# Reading a minibinder interface on IsdG, mutation by mutation

The target is IsdG, a heme-degrading monooxygenase from Bacillales: MFVQIRKWIVTEGNSLKIIERFSKKPGQGPTMLEQREGFIGRELLVKNVRRGEEEVVMIIRWESEDAWKAWEKSPEHIAGHKAKIKEHGGKPPKPDFVISMEHGNYTVVE

The starting binder has 89 residues: SAKEYFAILDEFPEFFYQLFLDLAEVQGNKSLYNKIKSAKGKSVAELLKIAVDDKNEVILEFAYYPMQNYISGFDEKDFNALVEEVKKQ

Here is the predicted structure of the unmutated complex.
Amino acid sequence: MFVQIRKWIVTEGNSLKIIERFSKKPGQGPTMLEQREGFIGRELLVKNVRRGEEEVVMIIRWESEDAWKAWEKSPEHIAGHKAKIKEHGGKPPKPDFVISMEHGNYTVVE
Amino acid sequence: SAKEYFAILDEFPEFFYQLFLDLAEVQGNKSLYNKIKSAKGKSVAELLKIAVDDKNEVILEFAYYPMQNYISGFDEKDFNALVEEVKKQ
Repeated sequence: MFVQIRKWIVTEGNSLKIIERFSKKPGQGPTMLEQREGFIGRELLVKNVRRGEEEVVMIIRWESEDAWKAWEKSPEHIAGHKAKIKEHGGKPPKPDFVISMEHGNYTVVE
Repeated sequence: SAKEYFAILDEFPEFFYQLFLDLAEVQGNKSLYNKIKSAKGKSVAELLKIAVDDKNEVILEFAYYPMQNYISGFDEKDFNALVEEVKKQ
């Protein structure tokens, strides 16, 4: 199993903006990602805190690294990025409320 | 090392080609668009050099995030090292 983990640290009150960005809208059907061969699931986690900096974690699980690479190389994935570029008007992608973002690719060992 | 990173990135050359081409199009930068289009099928290092030579800070900022996605533990220091490496070419 191949796992991707992305972690955002954001300013107080702004984890909801990350959650909204990646959450499905009411009535939205399966995404192209969710329909890919070897896609297992995606989880969006928020760290339980009372105040201060907030943390959001996204976990994406694949049956294999090759399944993930096939998605990344797919015309559907590339076209999705084109749409995001048009939406942002070529503006840099990092919002001001994001303090840091880390990403890791992992192989499950147990 | 920069060679190891470019070897990983060259597994995804169509992604970087299309990303840079689309960004140049949105900018209305026809000269850069044509340079990128003429570099179709080239390495990620060659594409990155085109953006570096153009001093295109927006394309460079957009390039960082997919590199981070493809290379586990990749950070801004690593990206800056790639940029410095292509300047030597």

The site combines a helical stretch of the target, from Trp68 to His88, the loop from Gly89 to Lys94, and strands bearing Gln4, Arg6 and Met101 to Asn105. The binder's second helix lies along the target's helical stretch, while its fifth helix reaches from the loop to the strands.

Each step mutates the best design so far, called the template, and is compared with it. All structures and outcomes here are computed, and none has been measured.

## Step 1: p.Gln18Glu/p.Phe62Trp/p.Gln68Met

Probably, p.Gln18Glu/p.Phe62Trp/p.Gln68Met leaves the binder holding the target more tightly, going by the prediction. In helix 2, Glu18 stays against target Ile78 and adds a salt bridge to Lys82. In helix 5, Phe62 lay along the target's loop. The larger Trp reaches Ile85 and His88 and hydrogen-bonds to the backbone of Lys91.

Met68 trades a hydrogen bond to the target's Met101 backbone for packing against that residue, and still touches His103. Any of these changes could help, and all three enter the template.

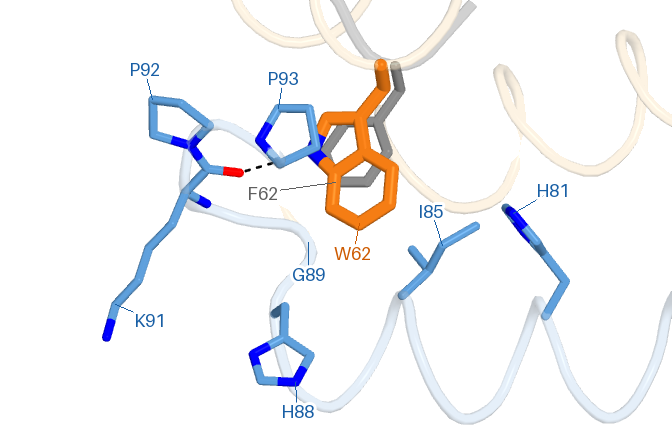
The p.Phe62Trp mutation near Ile85, His88 and Lys91, with the old side chain gray, the new one orange and target residues blue. Here and below, any dashes link polar atoms that lie close in one sampled model; a bond that most other predictions lack is treated as absent in the text.

## Step 2: p.Asp22Phe/p.Val58Asp/p.Asn69Asp

It seems that the p.Asp22Phe/p.Val58Asp/p.Asn69Asp variant binds more strongly than the template in the model. In helix 5, Asp69 replaces Asn's side-chain hydrogen bonds with a salt bridge to target Arg6, keeping its backbone bonds to His103 and Asn105. That charge pairing is a plausible contributor.

In helix 2, Phe22 gives up a salt bridge to target Lys82 but lies across Lys82, Ile85 and Lys86. Asp58, like Val before it, only grazes the target's loop. All three are carried forward.

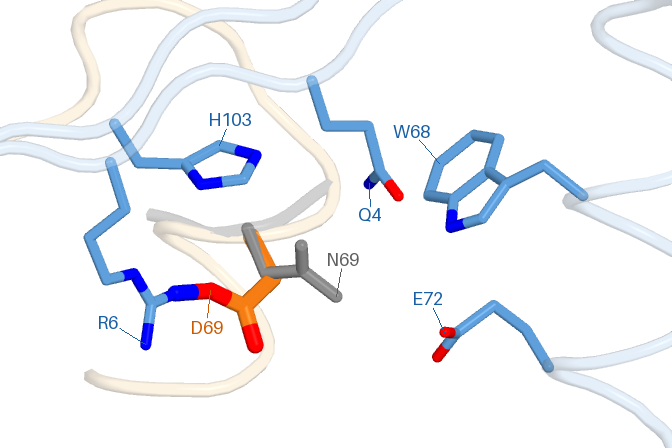
The p.Asn69Asp mutation among target Gln4, Arg6, Glu72 and His103.

## Step 3: p.Phe15Tyr/p.Tyr65Phe/p.Asp69Glu

With p.Phe15Tyr/p.Tyr65Phe/p.Asp69Glu, binding drops, per the model. Tyr15, in helix 2, keeps Phe's contacts with target His77 and His81 and adds a hydrogen bond to His81. Phe65 meets target Met101 as Tyr did.

Glu69 still pairs with target Arg6, but the longer acid comes close to the negative Glu72. Repulsion there or the cost of burying Tyr15's hydroxyl might matter, though the contacts don't settle it. The template stays.

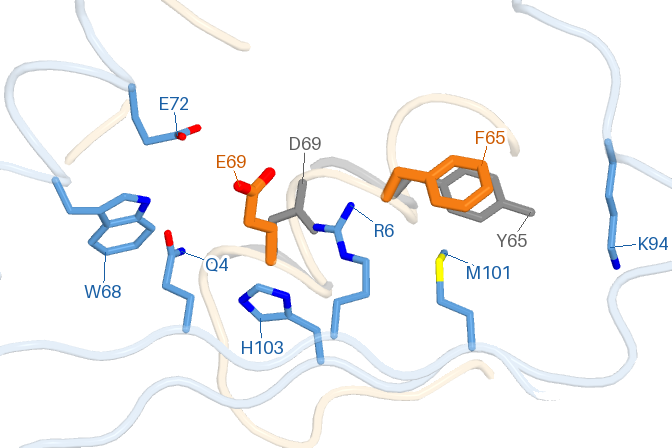
The p.Asp69Glu and p.Tyr65Phe mutations near target Arg6, Glu72 and Met101.

## Step 4: p.Tyr65Met/p.Tyr70Lys

The predicted affinity of p.Tyr65Met/p.Tyr70Lys comes out ahead of the template's. Both positions are in helix 5. Tyr70 leaned on target Trp68 and hydrogen-bonded to Glu72, whereas Lys70 forms a salt bridge with Glu72. A positive charge may suit this spot, with the binder's acidic Asp69 next door.

The flexible Met65 keeps the contact with target Met101. Elsewhere, the binder's Phe15 and Leu19 settle against target Ile78 and Ile85, respectively. Both mutations join the template.

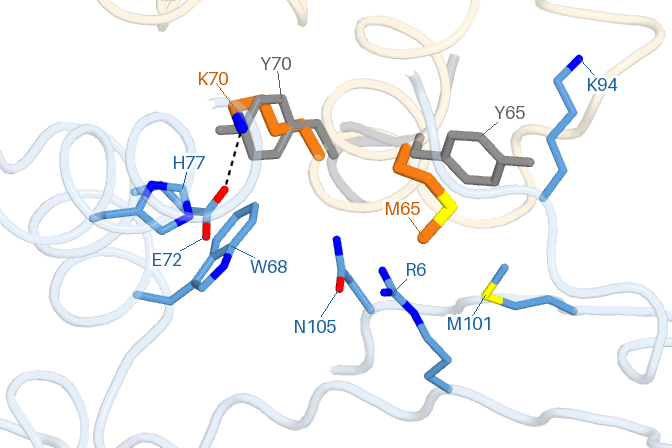
The p.Tyr70Lys and p.Tyr65Met mutations near target Trp68, Glu72 and Met101.

## Step 5: p.Phe22Val/p.Trp62Tyr

The p.Phe22Val/p.Trp62Tyr variant is expected to bind more weakly than the template. Val22 retains Phe's contacts with target Lys82 and Ile85. Tyr62 hydrogen-bonds to target His81 but loses Trp's reach to Lys84, His88 and Pro93, and its bond to the Gly90 backbone.

The binder's Asp58, which in the template pairs with target Lys91, loses that bridge. A polar ring tip may fit this corner poorly, but neither mutation is tested alone, and neither is kept.

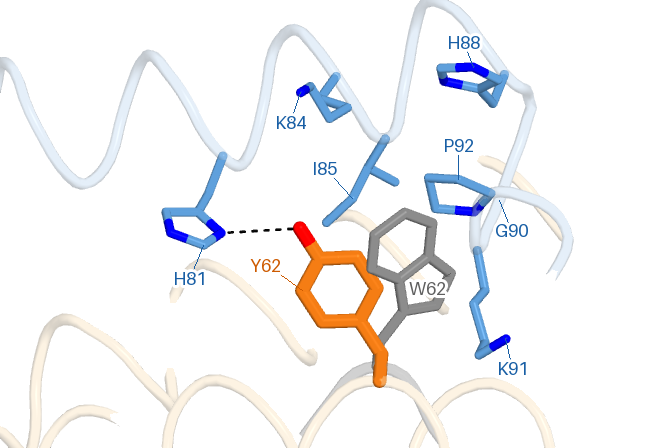
The p.Trp62Tyr mutation near target His81, Ile85, His88 and Pro92.

## Step 6: p.Asp58His/p.Glu61Leu/p.Asp69Glu

Probably, p.Asp58His/p.Glu61Leu/p.Asp69Glu leaves modelled binding just as tight. His58 and Leu61, both in helix 5, give up salt bridges to target Lys91 and Lys94 while staying against Pro92. Such bridges may be worth little when water competes for the charges.

Glu69 again pairs with target Arg6 near Glu72, so that arrangement alone seems unlikely to explain step 3. The template is unchanged.

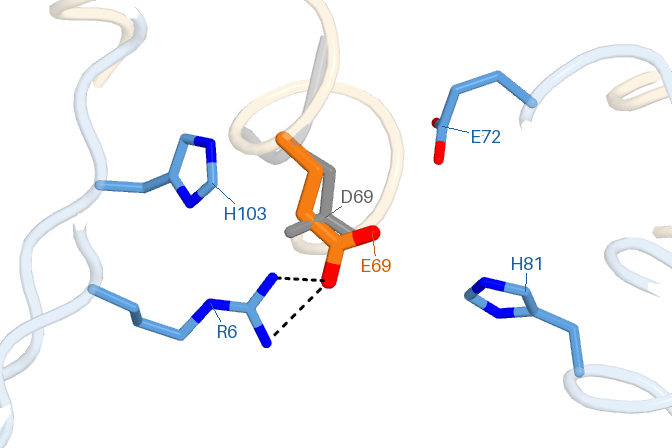
The p.Asp69Glu mutation beside target Arg6, Glu72 and His103.

## Step 7: p.Phe22Gln/p.Met65Ile/p.Lys70Met

It seems that p.Phe22Gln/p.Met65Ile/p.Lys70Met binds about as strongly as the template in the model. Gln22 covers target Lys82 and Ile85 as Phe did, plus Lys86, and Ile65 keeps the Met101 contact. Met70 loses the salt bridge to target Glu72 and hardly reaches the surface.

The bridge therefore looks dispensable, and step 4 may owe something to removing the tyrosines. Nothing is carried forward.

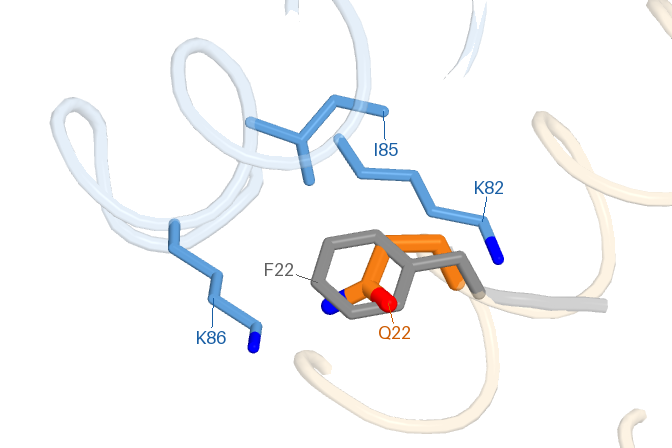
The p.Phe22Gln mutation against target Lys82, Ile85 and Lys86.

## Step 8: p.Met68Ile/p.Lys70Leu/p.Ser72Ile

With p.Met68Ile/p.Lys70Leu/p.Ser72Ile, computed binding falls. The branched Ile68 only brushes target Met101 and His103, which Met lay against. Leu70 exchanges the salt bridge for contact with target Trp68 and Glu72.

In the loop after helix 5, Ile72 lacks the hydroxyl that let Ser bond to the target's Asn105 backbone, and the binder's Asp69 loses its own bond to Asn105. A loosened hold on the strand is a reasonable explanation. The template stays.

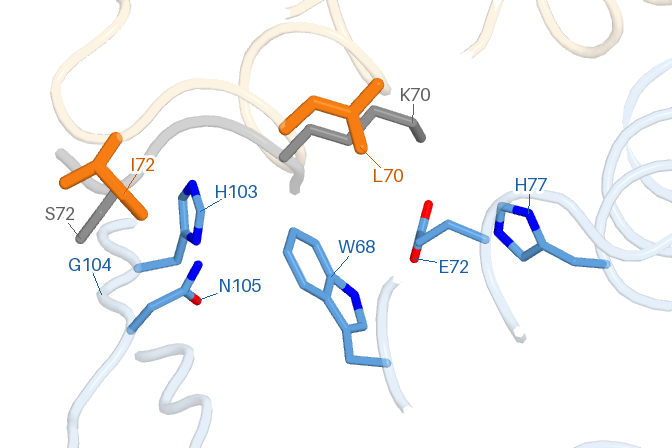
The p.Lys70Leu and p.Ser72Ile mutations near target Trp68, Glu72 and Asn105.

## Step 9: p.Phe12Gln/p.Trp62Gln/p.Lys70Tyr

The predicted affinity of p.Phe12Gln/p.Trp62Gln/p.Lys70Tyr comes out far behind the template's. Phe12, in the loop before helix 2, nestled against target Trp68, Lys69, Glu72 and Lys73, while Gln scarcely makes contact. Gln62 keeps the hydrogen bond to target Gly90 but, of Trp's packing partners, holds only Pro92.

Tyr70 returns to target Trp68 at the expense of the salt bridge. Losing broad aromatic surfaces at both ends of the site likely explains much of the damage. The variant is set aside.

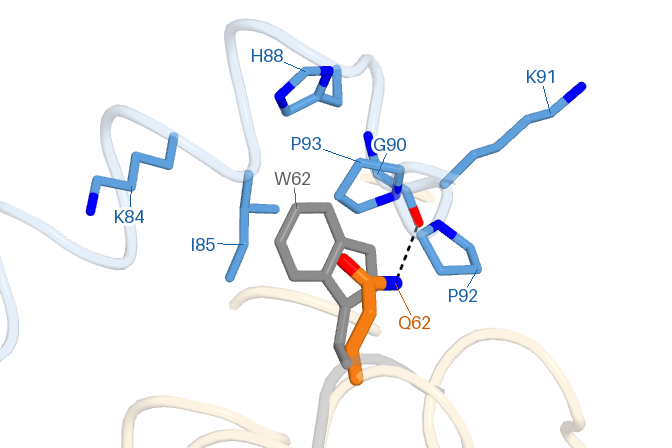
The p.Trp62Gln mutation near target Ile85, His88, Gly90 and Pro92.

## Step 10: p.Glu11Leu/p.Lys70His

The p.Glu11Leu/p.Lys70His variant will presumably bind more weakly than the template, as modelled. Leu11, in helix 1, loses the salt bridge to target Lys69 and makes little contact in its place. His70 touches target Trp68 and reduces the Glu72 bridge to a hydrogen bond.

Since Met70 was tolerated, the missing acid at 11 or the ring at 70 may matter more than Lys70's charge. Neither mutation is kept.

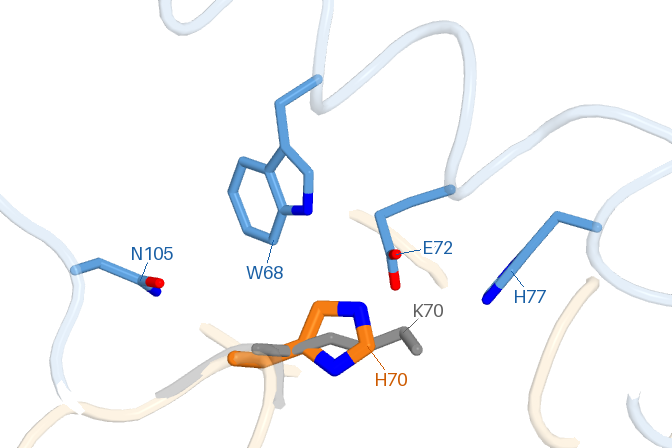
The p.Lys70His mutation beside target Trp68 and Glu72.

## Step 11: p.Phe12Arg/p.Leu23Lys/p.Trp62Asn

Probably, p.Phe12Arg/p.Leu23Lys/p.Trp62Asn leaves predicted binding far weaker. The model cannot place this variant reliably, so its contacts are unknown.

In the template, Leu23 of helix 2 joins Trp62 against target Ile85, while Phe12 covers the Trp68 patch. All three become polar, and the new positive charges would face a lysine-rich surface, which plausibly explains the result. The template stays.

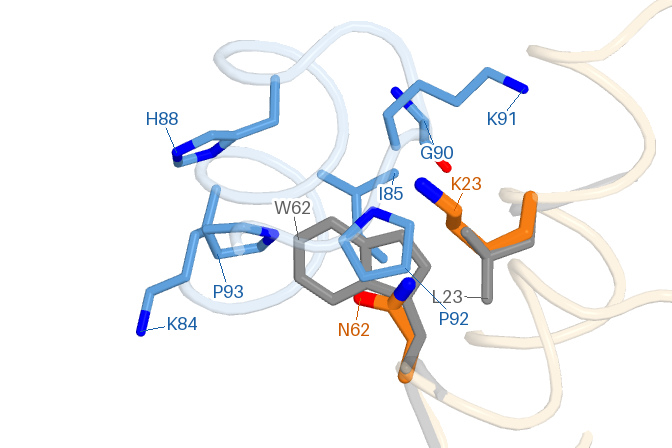
The p.Trp62Asn and p.Leu23Lys mutations near target Ile85, His88 and Lys91, with the variant laid onto the earlier design's pose.

## Step 12: p.Glu11Asp/p.Phe22Glu

It seems that p.Glu11Asp/p.Phe22Glu matches the template in modelled binding. The shorter Asp11 still bridges to target Lys69. Glu22 lies against target Lys82 and Ile85, as Phe did, and gains a salt bridge to Lys86. Position 22 apparently needs no ring, but the extra bridge brings no net gain, and the template is unchanged.

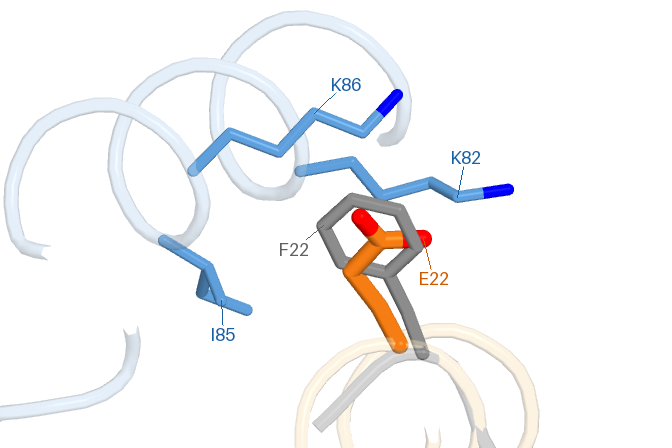
The p.Phe22Glu mutation beside target Lys82, Ile85 and Lys86.

## Step 13: p.Phe15Leu/p.Phe22Leu/p.Asp69Glu

With p.Phe15Leu/p.Phe22Leu/p.Asp69Glu, binding holds steady, per the model. Leu15 loses target His77 but keeps Ile78 and His81, and the binder's Leu19 now touches His81 too, perhaps compensating. Leu22 preserves Phe's contacts.

Glu69 retains the bridge to target Arg6 and the backbone bond to Asn105, although it and the binder's Gly73 lose their bonds to His103. The template stays.

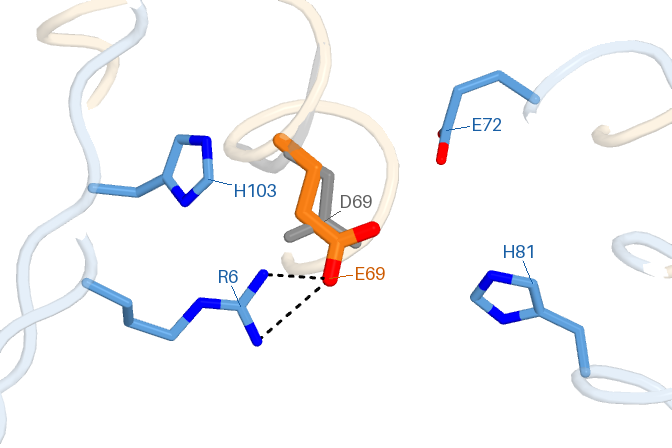
The p.Asp69Glu mutation near target Arg6, Glu72 and His103.

## Step 14: p.Phe15Met/p.Val26Ile

The computed affinity of p.Phe15Met/p.Val26Ile comes out even with the template's. Met15 behaves like Leu, leaving target His77 while holding Ile78 and His81, so a nonpolar chain seems sufficient here. Ile26, farther along helix 2, skims target Ile85 and Gly89 as lightly as Val did. Neither is adopted.

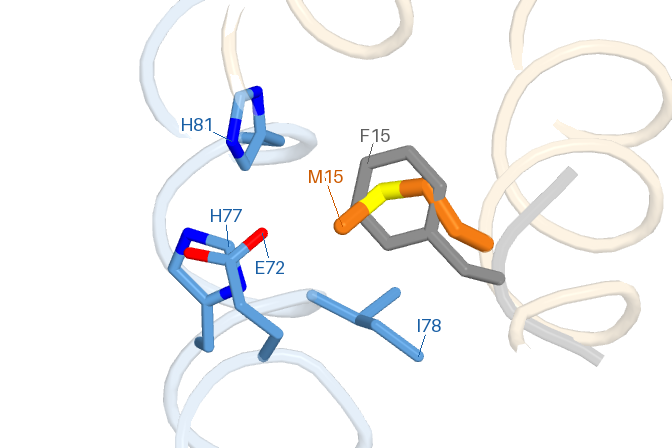
The p.Phe15Met mutation near target His77, Ile78 and His81.

## Step 15: p.Leu23Ala/p.Trp62Tyr/p.Met68Ser

The p.Leu23Ala/p.Trp62Tyr/p.Met68Ser variant is expected to show weaker binding than the template. Ala23 still touches target Ile85, with less surface to offer. Tyr62 bonds to the target's Lys91 backbone but again misses Lys84, His88 and Pro93.

Ser68 swaps packing against target Met101 and His103 for hydrogen bonds to Arg6 and His103, while the binder's Asp69 loses its backbone bonds to the strand. The new polar contacts apparently fail to cover these losses. The template stays.

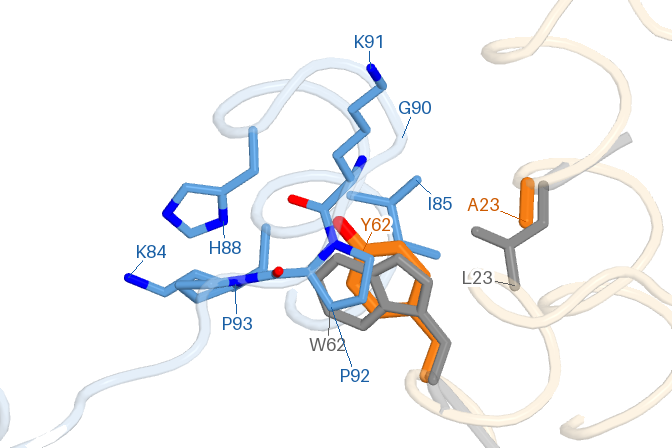
The p.Trp62Tyr and p.Leu23Ala mutations near target Ile85, His88 and Lys91.

## Step 16: p.Phe22Leu/p.Ile50Leu/p.Trp62Phe

Probably, p.Phe22Leu/p.Ile50Leu/p.Trp62Phe leaves predicted binding about as tight as before. Leu22 again stands in for Phe, and position 50, in helix 4, has no lasting target contact with either residue.

Phe62 keeps only target Ile85 and Lys91, a loss that makes the even result hard to explain, though the binder's Leu19 gains contact with His81 and Lys82. Reduced reach alone therefore seems not to account for the Tyr62 results. The template is unchanged.

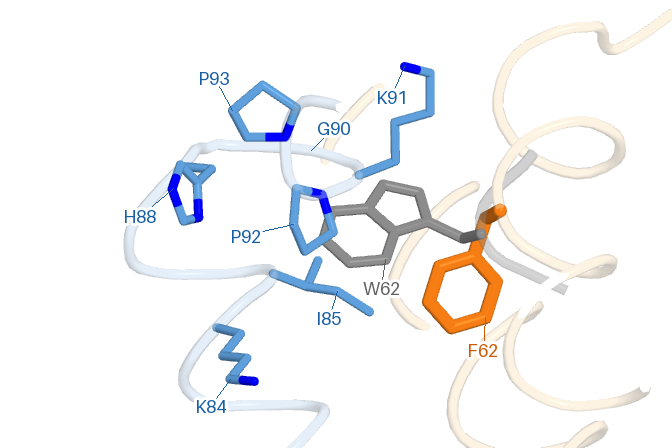
The p.Trp62Phe mutation near target Ile85, His88 and Lys91.

## Step 17: p.Asp58Val/p.Ser72Asp

It seems that p.Asp58Val/p.Ser72Asp binds less strongly than the template in the model. Val58 loses the bridge to target Lys91, a loss tolerated in step 6. Asp72 still bonds to the target's Asn105 backbone but no longer sits snugly against Gly104 and Asn105.

The binder's Asp69 and Gly73 also lose backbone bonds to Asn105 and His103, respectively, making a disturbed strand contact the likelier cause. Neither mutation is kept.

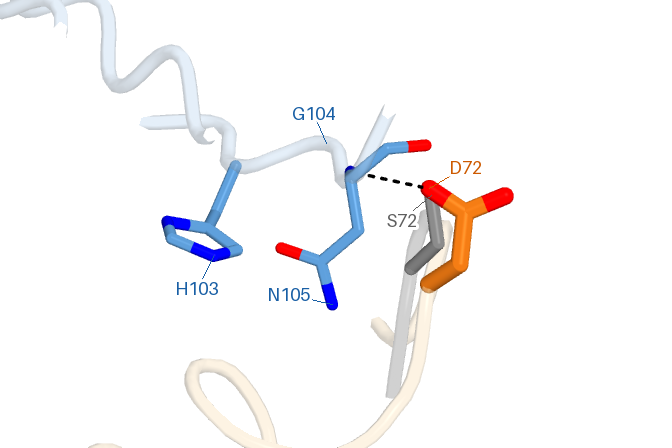
The p.Ser72Asp mutation beside target His103, Gly104 and Asn105.

## What this target wants

The best design is the template from step 4: SAKEYFAILDEFPEFFYELFLFLAEVQGNKSLYNKIKSAKGKSVAELLKIAVDDKNEDILEWAYMPMMDKISGFDEKDFNALVEEVKKQ

It carries p.Gln18Glu/p.Asp22Phe/p.Val58Asp/p.Phe62Trp/p.Tyr65Met/p.Gln68Met/p.Asn69Asp/p.Tyr70Lys. Its predicted binding is far better than the starting design's, and the interface is modelled with confidence.

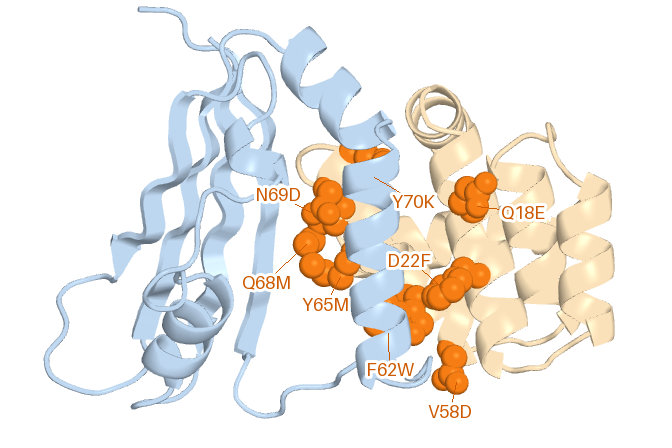
The whole final complex, with the target pale blue, the binder pale orange and side chains that differ from the start shown as orange spheres.

The predictions favor aromatic anchors at both ends of the site: Phe12 against the target's Trp68 patch, and Trp or Phe at binder position 62 beside target Ile85 and the loop. Between them, they favor nonpolar residues at 15, 19 and 23 along the target's helical stretch.

At the strands, they favor the binder's Met68 against target Met101 and His103, an acid at 69 facing Arg6, and a small Ser at 72. Every variant that loses position 69's backbone bond to target Asn105 fares worse. Acids at binder positions 11 and 18 complement target Lys69 and Lys82, and Lys or Met suits position 70. Positions 22, 61 and 65 look more forgiving.

The predictions argue against replacing the anchors with polar residues, and less firmly against Tyr at 15 or 62, rings at 70 and larger residues at 72. Because the mutations always came in groups, each of these preferences remains an inference.